Designing a Minibinder for an Unannotated Actinomycetota Protein

The target is an unannotated protein from Actinomycetota, or possibly one domain of it. Its binding site spans a patch of strands and loops and a neighboring helical surface.

Target sequence: MLKGRRMAFDYGDARIGIAISDMDGLLAVPLATVKNVLETRENELRALVAEYSPIHLYVGRPLHLSGKEGESSAKAQAFSELLKDITGIPVSLIDERLSTVSAARALKEAGRTAKQARKVIDEAAAVEILEMALNAEKAKR

Starting minibinder, 88 residues: NSPEEFKEALQMLKEILFEIQIAPNPEEVVRERLEEIDRFVDEYGDQFDEEDRRELEFFREIVSRWYRKYRKFLRPLRRFFRRLLRRR

Folding the sequences together gives this model.
Amino acid sequence: MLKGRRMAFDYGDARIGIAISDMDGLLAVPLATVKNVLETRENELRALVAEYSPIHLYVGRPLHLSGKEGESSAKAQAFSELLKDITGIPVSLIDERLSTVSAARALKEAGRTAKQARKVIDEAAAVEILEMALNAEKAKR
Amino acid sequence: NSPEEFKEALQMLKEILFEIQIAPNPEEVVRERLEEIDRFVDEYGDQFDEEDRRELEFFREIVSRWYRKYRKFLRPLRRFFRRLLRRR
């Protein structure tokens, strides 16, 4: 694997959960949550990415469910394009077909989590996205 | 590039994130694993360059902050994280 940090983003309408890796891509940890506010998100995202200088960015693409996959997938695609435009760093989508990411979002949307735990859930989802991306990189060589 | 001992220390940090999801006493596990990492760094840390030591400290602090934030909610989230971070 190339040396350098990777970052992953769990895009949500209200908040964006973010995870980061070590320079060798061995560890993924939660990093931050950014409010998804059009007026401020670009500056916050640019600053965060510039601070850690990752070599590749990953955005989760929601599961293929009848009737909803088009809207959520389109939002993830648009967000990935925004990230590439503002940072200049390669961005890839990670298919969230796996049930673990869907379960995290369902738990959050069902309102079972305390409000103080919502950021924790967003960041954990970003960690899973990054783990999937790192595993895919290792498989490619 | 990075010495094998540095990579081992990072792997130990990664394992903390997994173990706190399945442990009956996650606070004890986190404490024991962070102490184990500190002993490992004390024993082999002369082999780390300054950048590797800063990176270990950065990630050690992130794991510690994440655990302190989570510890009130770990029991309800434990099954969820087991599924989220690994299969089987």
């Amino acid at each position: 694997m190339l040396k350098g940090r990777r970052m992953a983003f769990d895009y949500g309408d209200a908040r964006i959960g973010i995870a980061i890796s070590d320079m060798d891509g061995l560890l993924a940890v939660p990093l931050a949550t950014v409010k998804n506010v059009l007026e401020t998100r670009e500056n916050e995202l640019r600053a965060l990415v510039a601070e850690y200088s990752p070599i590749h960015l990953y955005v989760g693409r929601p599961l293929h469910l009848s009737g909803k996959e088009g809207e959520s997938s389109a939002k993830a695609q648009a967000f990935s394009e925004l990230l590439k435009d503002i940072t200049g760093i390669p961005v890839s989508l990670i298919d969230e077909r796996l049930s673990t990411v869907s379960a995290a979002r369902a738990l959050k949307e069902a309102g079972r989590t305390a409000k103080q735990a919502r950021k924790v859930i967003d960041e954990a989802a970003a960690v899973e996205i990054l783990e999937m991306a790192l595993n895919a990189e290792k498989a490619k060589r | 590039n990075s010495p094998e001992e540095f990579k081992e220390a990072l792997q130990m940090l990664k394992e903390i994130l997994f173990e706190i999801q399945i442990a009956p006493n996650p606070e004890e596990v986190v404490r024991e694993r962070l102490e184990e990492i500190d002993r490992f760094v004390d024993e082999y840390g002369d082999q780390f360059d300054e950048e590797d030591r800063r990176e270990l400290e950065f990630f050690r602090e992130i794991v510690s902050r994440w655990y302190r934030k989570y510890r009130k909610f770990l029991r309800p989230l434990r099954r969820f994280f087991r599924r989220l971070l690994r299969r089987r």

All structures here are modeled, so every effect on binding is a prediction rather than a measurement. Each step changes the working design, meaning the best so far, and is compared with it. Residues belong to the binder unless marked as the target's.

1. Glu55 forms a salt bridge with target Arg5 and a hydrogen bond to the backbone of target Met23, while Leu84 rests on target Thr100. What does E55Q/L84F do? Prediction: The pair is predicted to diminish binding and is dropped. No reliable pose emerges. Losing the salt bridge may matter, but so may the bulkier ring at 84.

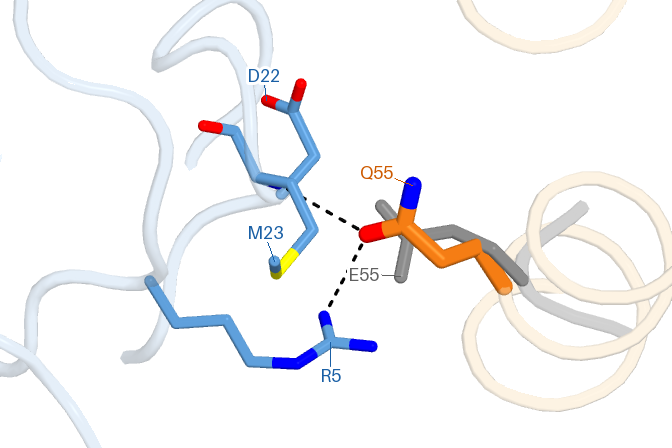
E55Q beside target Arg5, Asp22 and Met23, with the old side chain gray, the new one orange and target residues blue. These views use one predicted model apiece and draw its polar contacts as dashes; some don't hold up in repeat predictions, and the text doesn't count them.

2. E55K/Y70W/L84S alters the same two contacts, plus Tyr70, which grazes target Val120. How does it fare? Prediction: It is predicted to be deleterious, and the start remains the working design. The binder's placement is uncertain, though lysine could plausibly repel target Arg5.

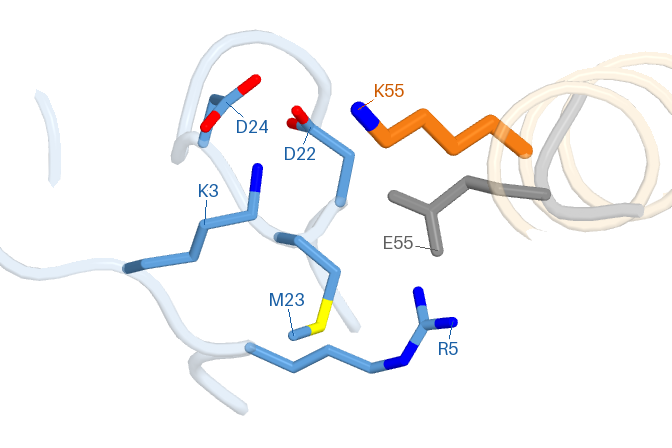
E55K laid onto the earlier pose, near target Arg5, Asp22, Met23 and Asp24.

3. In helix 3, Ile62 lies against target Val29, and Leu85 has no lasting target contact. What follows from I62M/L85F? Prediction: It is predicted to boost binding greatly and becomes the working design. Met62 still meets target Val29, and Phe85 finds no steady partner. The pose shifts, bringing Leu10 onto target Leu26, Trp66 onto target Ala124 and Phe73 onto target Val120, while Lys14 loses its salt bridge to target Glu131. Flexible methionine may let the helix settle better, but neither change is tested alone.

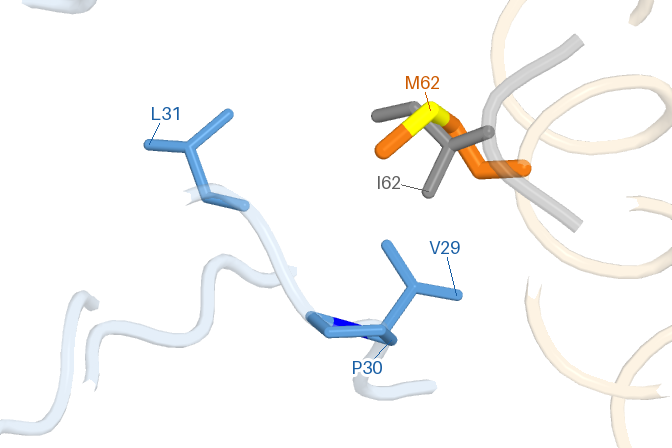
I62M beside target Val29, Pro30 and Leu31.

4. Loop residue Pro24 has no regular partner, while Glu55 reaches target Arg5, Asp22 and Met23. What is the effect of P24E/E55D? Prediction: This step is predicted to diminish binding and is set aside. Glu24 gains no steady contact. Asp55 keeps the salt bridge but loses the packing and backbone hydrogen bond, suggesting that length matters as well as charge.

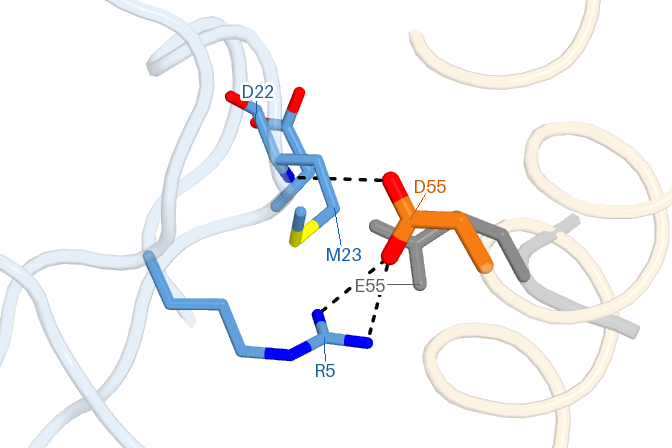
E55D beside target Arg5, Asp22 and Met23.

5. Lys14 touches target Leu26 and Leu27; Phe59 covers target Ser21, Asp22, Leu27 and Val29; Lys69 meets target Val120 and pairs with target Glu123. What about K14F/F59L/K69R? Prediction: The trio is predicted to be strongly deleterious and is discarded. With no dependable pose, the cause is unclear, though phenylalanine cannot replace the hydrogen bond from Lys14 to the target backbone.

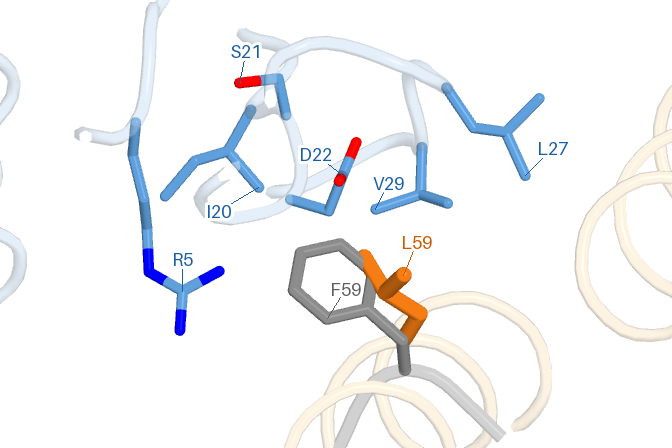
F59L among target Ser21, Asp22, Leu27 and Val29.

6. K14R/K69R/F73E changes both of those lysines and Phe73, which lies on target Gln116, Ala117 and Val120. How does binding respond? Prediction: The combination is predicted to be beneficial and is carried forward. In a shifted pose, Arg14 forms a salt bridge with target Glu131, Glu73 keeps the old ring's partners, and Arg69 merely brushes target Gln116. Leu13 now reaches target Leu27, and Leu17 reaches target Val29 and Pro30. Closer engagement of helix 1 may outweigh the salt bridge and packing lost along helix 3.

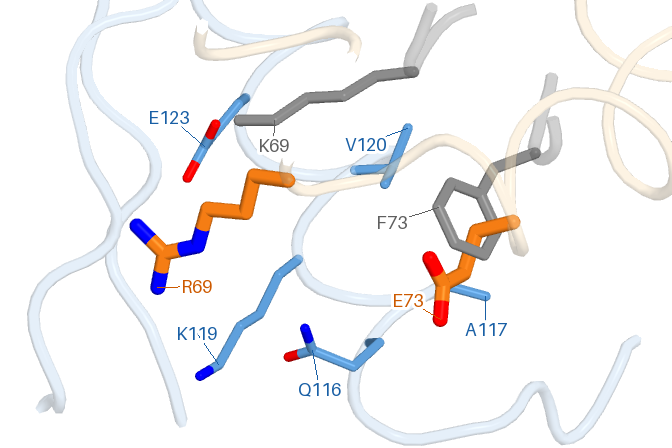
F73E and K69R near target Gln116, Ala117, Val120 and Glu123.

7. In helix 1, Lys7 leans on target Leu26 and Leu13 on target Leu27. What does K7Y/L13M bring? Prediction: It is predicted to diminish binding sharply and is not kept. Tyr7 adds a hydrogen bond to target Asp24, but Met13 disengages, and Leu10, Met62 and Leu77 each lose a hydrophobic contact. Gains at Phe58 and Arg69 apparently cannot compensate.

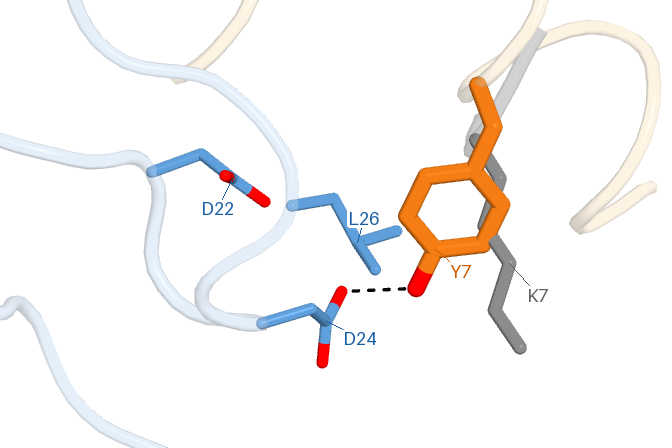
K7Y beside target Asp22, Asp24 and Leu26.

8. Glu55 pairs with target Arg5; Phe80 sits against target Ala104, Leu107 and Ile121; Arg87 hydrogen-bonds to target Ser99. What happens with E55M/F80L/R87H? Prediction: These changes are predicted to be highly deleterious and are dropped. The binder cannot be placed reliably. Removing both a charge and an aromatic ring may loosen two separate parts of the interface.

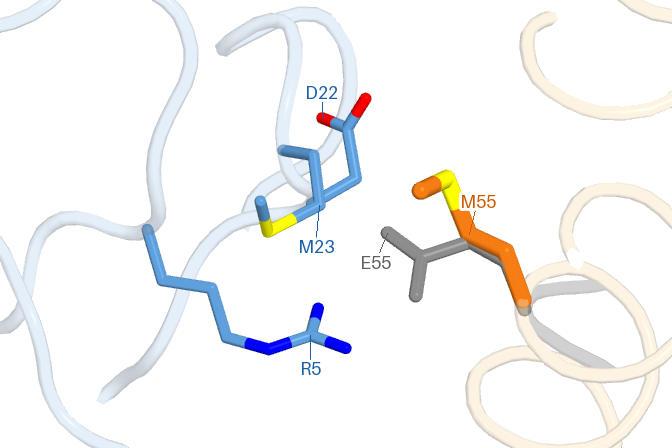
E55M laid onto the earlier pose, near target Arg5, Asp22 and Met23.

9. Ser2 skims target Lys3 and Asp24, Phe59 covers the patch around target Leu27 and Val29, and Arg75 has no steady partner. Where does S2P/F59M/R75V lead? Prediction: It is predicted to boost binding, and all three changes enter the working design. Pro2 settles on target Asp24, Met59 retains the ring's partners, and Val75 stays out of contact. Target Leu26 loses Lys7 but gains packing from Phe6 and a backbone hydrogen bond from Arg14. A better-seated N-terminal region is one possible reason.

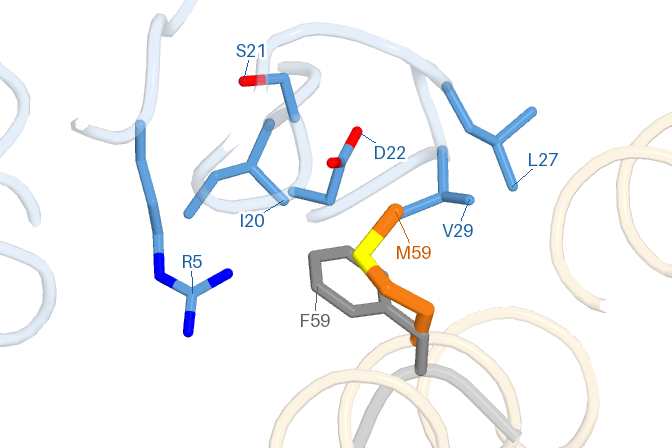
F59M among target Ser21, Asp22, Leu27 and Val29.

10. Pro2 touches target Asp24, Leu10 touches target Asp22 and Leu26, and Glu55 holds target Arg5 and Met23. What comes of P2S/L10N/E55L? Prediction: A large loss of binding is predicted, so the working design stands. No trustworthy pose results. Making a hydrophobic contact polar and a charged contact hydrophobic probably suits neither spot.

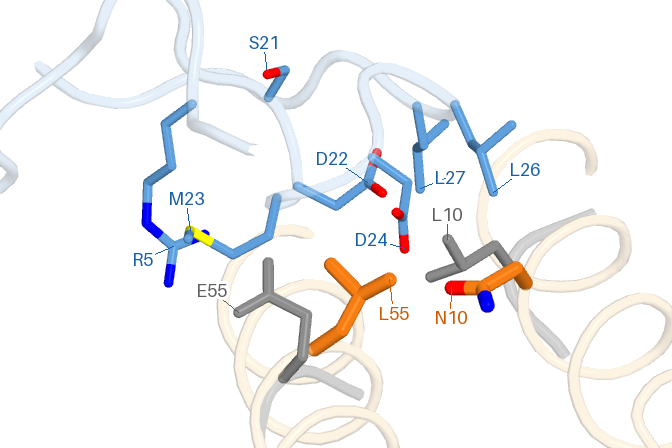
E55L and L10N laid onto the earlier pose, near target Arg5, Asp22, Met23 and Leu26.

11. Phe6 meets target Leu26; Leu17 meets target Val29 and Pro30; Leu77 nestles among target Ala117, Val120 and Ile121. How does F6M/L17M/L77F compare? Prediction: It is predicted to be deleterious and is left behind. Met17 keeps its partners, but Met6 loses contact and Phe77 only grazes target Ala117. The ring may fit poorly where leucine sat, despite being hydrophobic too.

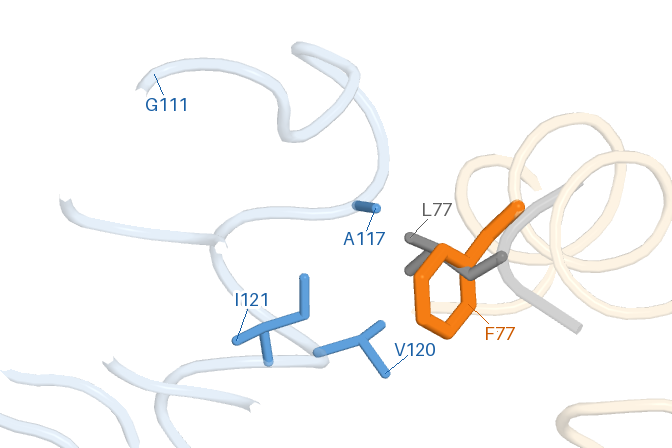
L77F near target Ala117, Val120 and Ile121.

12. Trp66 spans target Pro30 and Val120 and hydrogen-bonds to target Glu123. Phe80 lies on the target's helices, and Arg88 makes polar links to target Thr100 and Glu128. What does W66K/F80L/R88Y do? Prediction: It is predicted to diminish binding greatly and is rejected. The pose moves, Lys66 retains only target Pro30, and neither Leu80 nor Tyr88 holds a contact. The binder's C-terminal end seems to lose its grip.

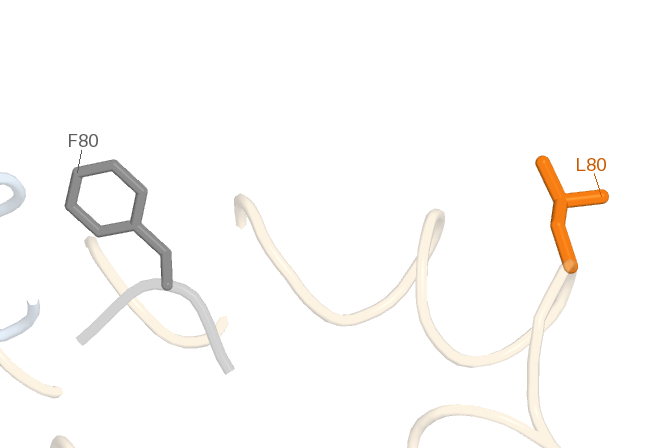
F80L with the old binder laid onto the new pose and no target residue close enough to draw.

13. W66F/R69V/E73F replaces that same tryptophan, along with Arg69, only loosely near the target, and Glu73, which rests on target Gln116 and Ala117. What results? Prediction: The set is predicted to be strongly deleterious and is not adopted. Phe66 and Phe73 preserve the packing at their positions, and Val69 meets target Val120. However, target Glu123 loses its hydrogen bonds from positions 66 and 70, which suggests that packing alone is insufficient here.

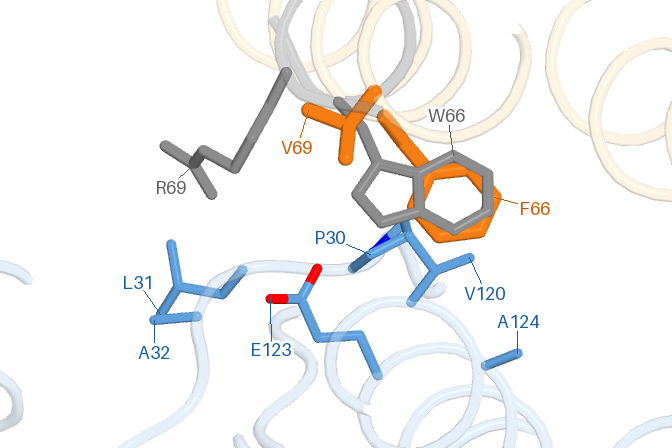
W66F and R69V near target Pro30, Val120 and Glu123.

14. Leu17 contacts target Val29 and Pro30, Arg69 makes only glancing contacts, and Leu77 contacts target Ala117, Val120 and Ile121. What about L17M/R69H/L77H? Prediction: Binding is predicted to diminish steeply, and the changes are dropped. Met17 again keeps its partners, but neither histidine engages, and Arg88 loses its salt bridge. A polar ring at 77 likely suits that hydrophobic patch poorly.

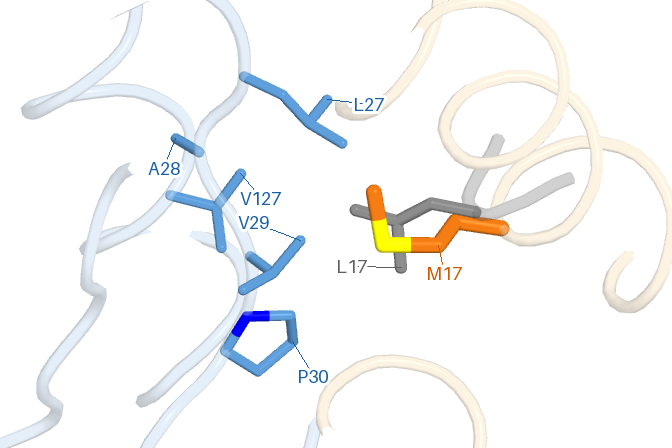
L17M near target Leu27, Val29 and Pro30.

15. Pro2 sits on target Asp24; Met59 on target Ser21, Asp22, Leu27 and Val29; Leu84 on target Thr100, Ala103, Ala104 and Leu107. How does P2N/M59Y/L84M fare? Prediction: It is predicted to be highly deleterious, leaving the working design unchanged. The pose is too uncertain for contacts to explain why.

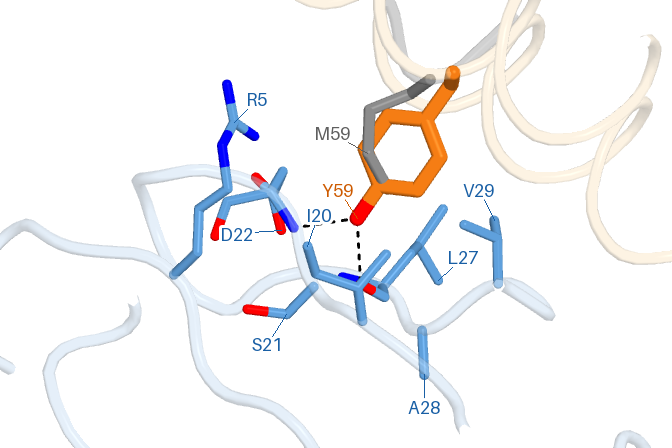
M59Y among target Ser21, Asp22, Leu27 and Val29.

16. Pro2 touches target Asp24; Glu73 touches target Gln116 and Ala117; Phe80 touches target Ala104, Leu107 and Ile121. What follows from P2V/E73D/F80L? Prediction: This step is predicted to diminish binding severely and is discarded. Val2 keeps its partner, Asp73 retains only target Gln116, and Leu80 just brushes target Ala110. Trp66, Phe81 and Leu84 also lose contacts, so the shorter side chains may unseat helix 3.

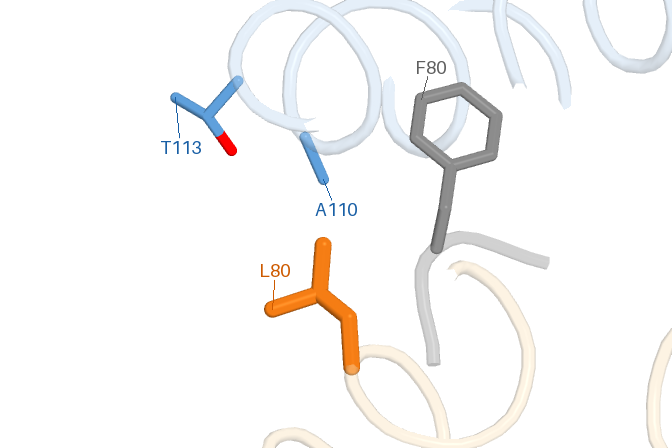
F80L with the old binder laid onto the new pose, near target Ala110 and Thr113.

17. Arg14 links target Leu26, Leu27 and Glu131, while Phe80 and Leu84 share the surface around target Ala104 and Leu107. What is the effect of R14M/F80L/L84Q? Prediction: A strongly deleterious effect on binding is predicted, and nothing is kept. Met14 still touches target Leu27 but makes neither polar link, and Leu80 and Gln84 both disengage. Losses on either helix could contribute.

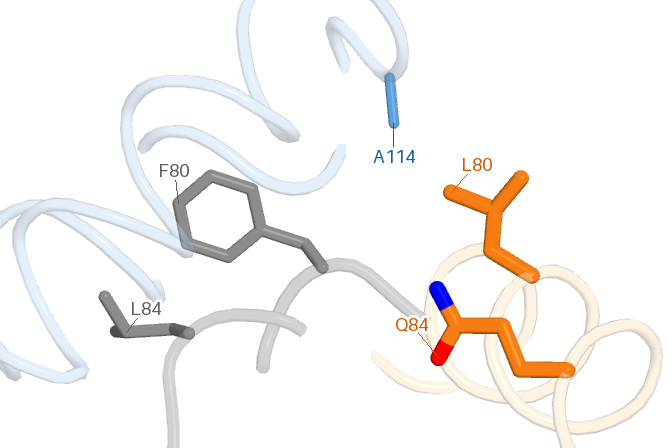
L84Q and F80L with the old binder laid onto the new pose, near target Ala114.

18. Met62 lies on target Val29 and Leu31; Glu73 on target Gln116 and Ala117; Leu77 on target Ala117, Val120 and Ile121. What does M62Q/E73F/L77G bring? Prediction: It is predicted to diminish binding greatly and is set aside. Gln62 keeps only target Val29, and Gly77 has no stable contact. Although Phe73, Leu84 and Phe85 gain partners, Leu17, Phe80 and Phe81 lose some. Glycine removes a hydrophobic side chain and may also destabilize the helix.

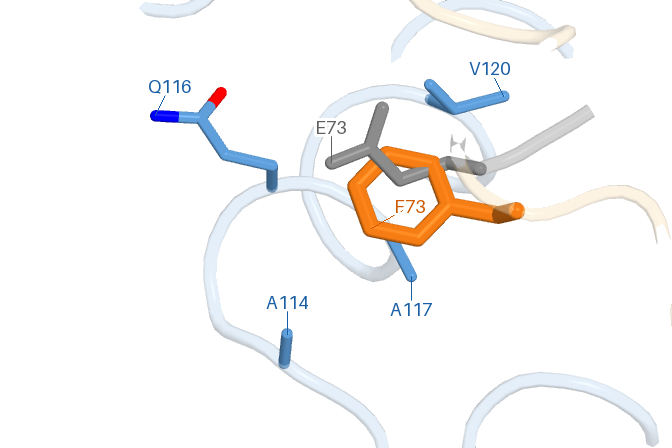
E73F near target Gln116, Ala117 and Val120.

The best design overall comes from step 9. It carries S2P/K14R/F59M/I62M/K69R/F73E/R75V/L85F, has a confidently modeled interface, and is predicted to bind far better than the start.

Final sequence: NPPEEFKEALQMLREILFEIQIAPNPEEVVRERLEEIDRFVDEYGDQFDEEDRRELEFMREMVSRWYRRYRKELVPLRRFFRRLFRRR

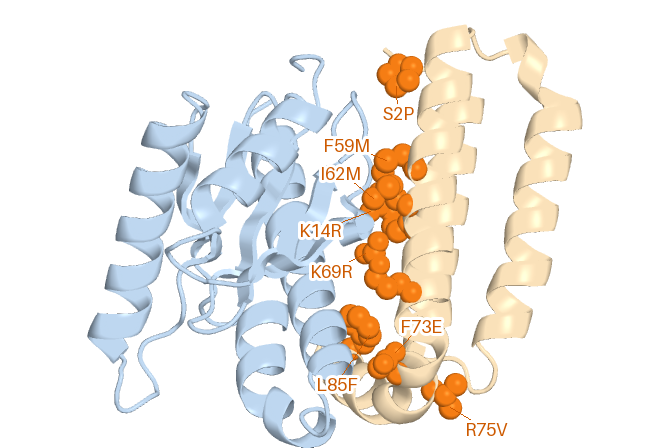
The whole final complex, with the target pale blue, the binder pale orange and side chains that differ from the start as orange spheres.

Because every step combines changes, the preferences of single positions are inferences. Against the target's strands and loops, the predictions favor glutamate at 55, with the charge to pair with target Arg5 and the length to reach the backbone of target Met23. They favor flexible, hydrophobic methionines at 59 and 62 around target Val29. Helix 1 adds Phe6, Leu10, Leu13 and Leu17 along target Leu26 to Pro30, with Arg14 reaching target Glu131.

Against the target's helices, the predictions favor Trp66 and Tyr70, aromatic residues that can also donate hydrogen bonds to target Glu123. Beyond them, Leu77, Phe80 and Leu84 form a hydrophobic stripe over target Ala104, Leu107, Val120 and Ile121, and Arg88 pairs with target Glu128. The predictions argue against shortening Glu55 or removing its negative charge, replacing Trp66, shrinking Phe80 to leucine, or putting bulkier, polar or very small residues at 77 and 84.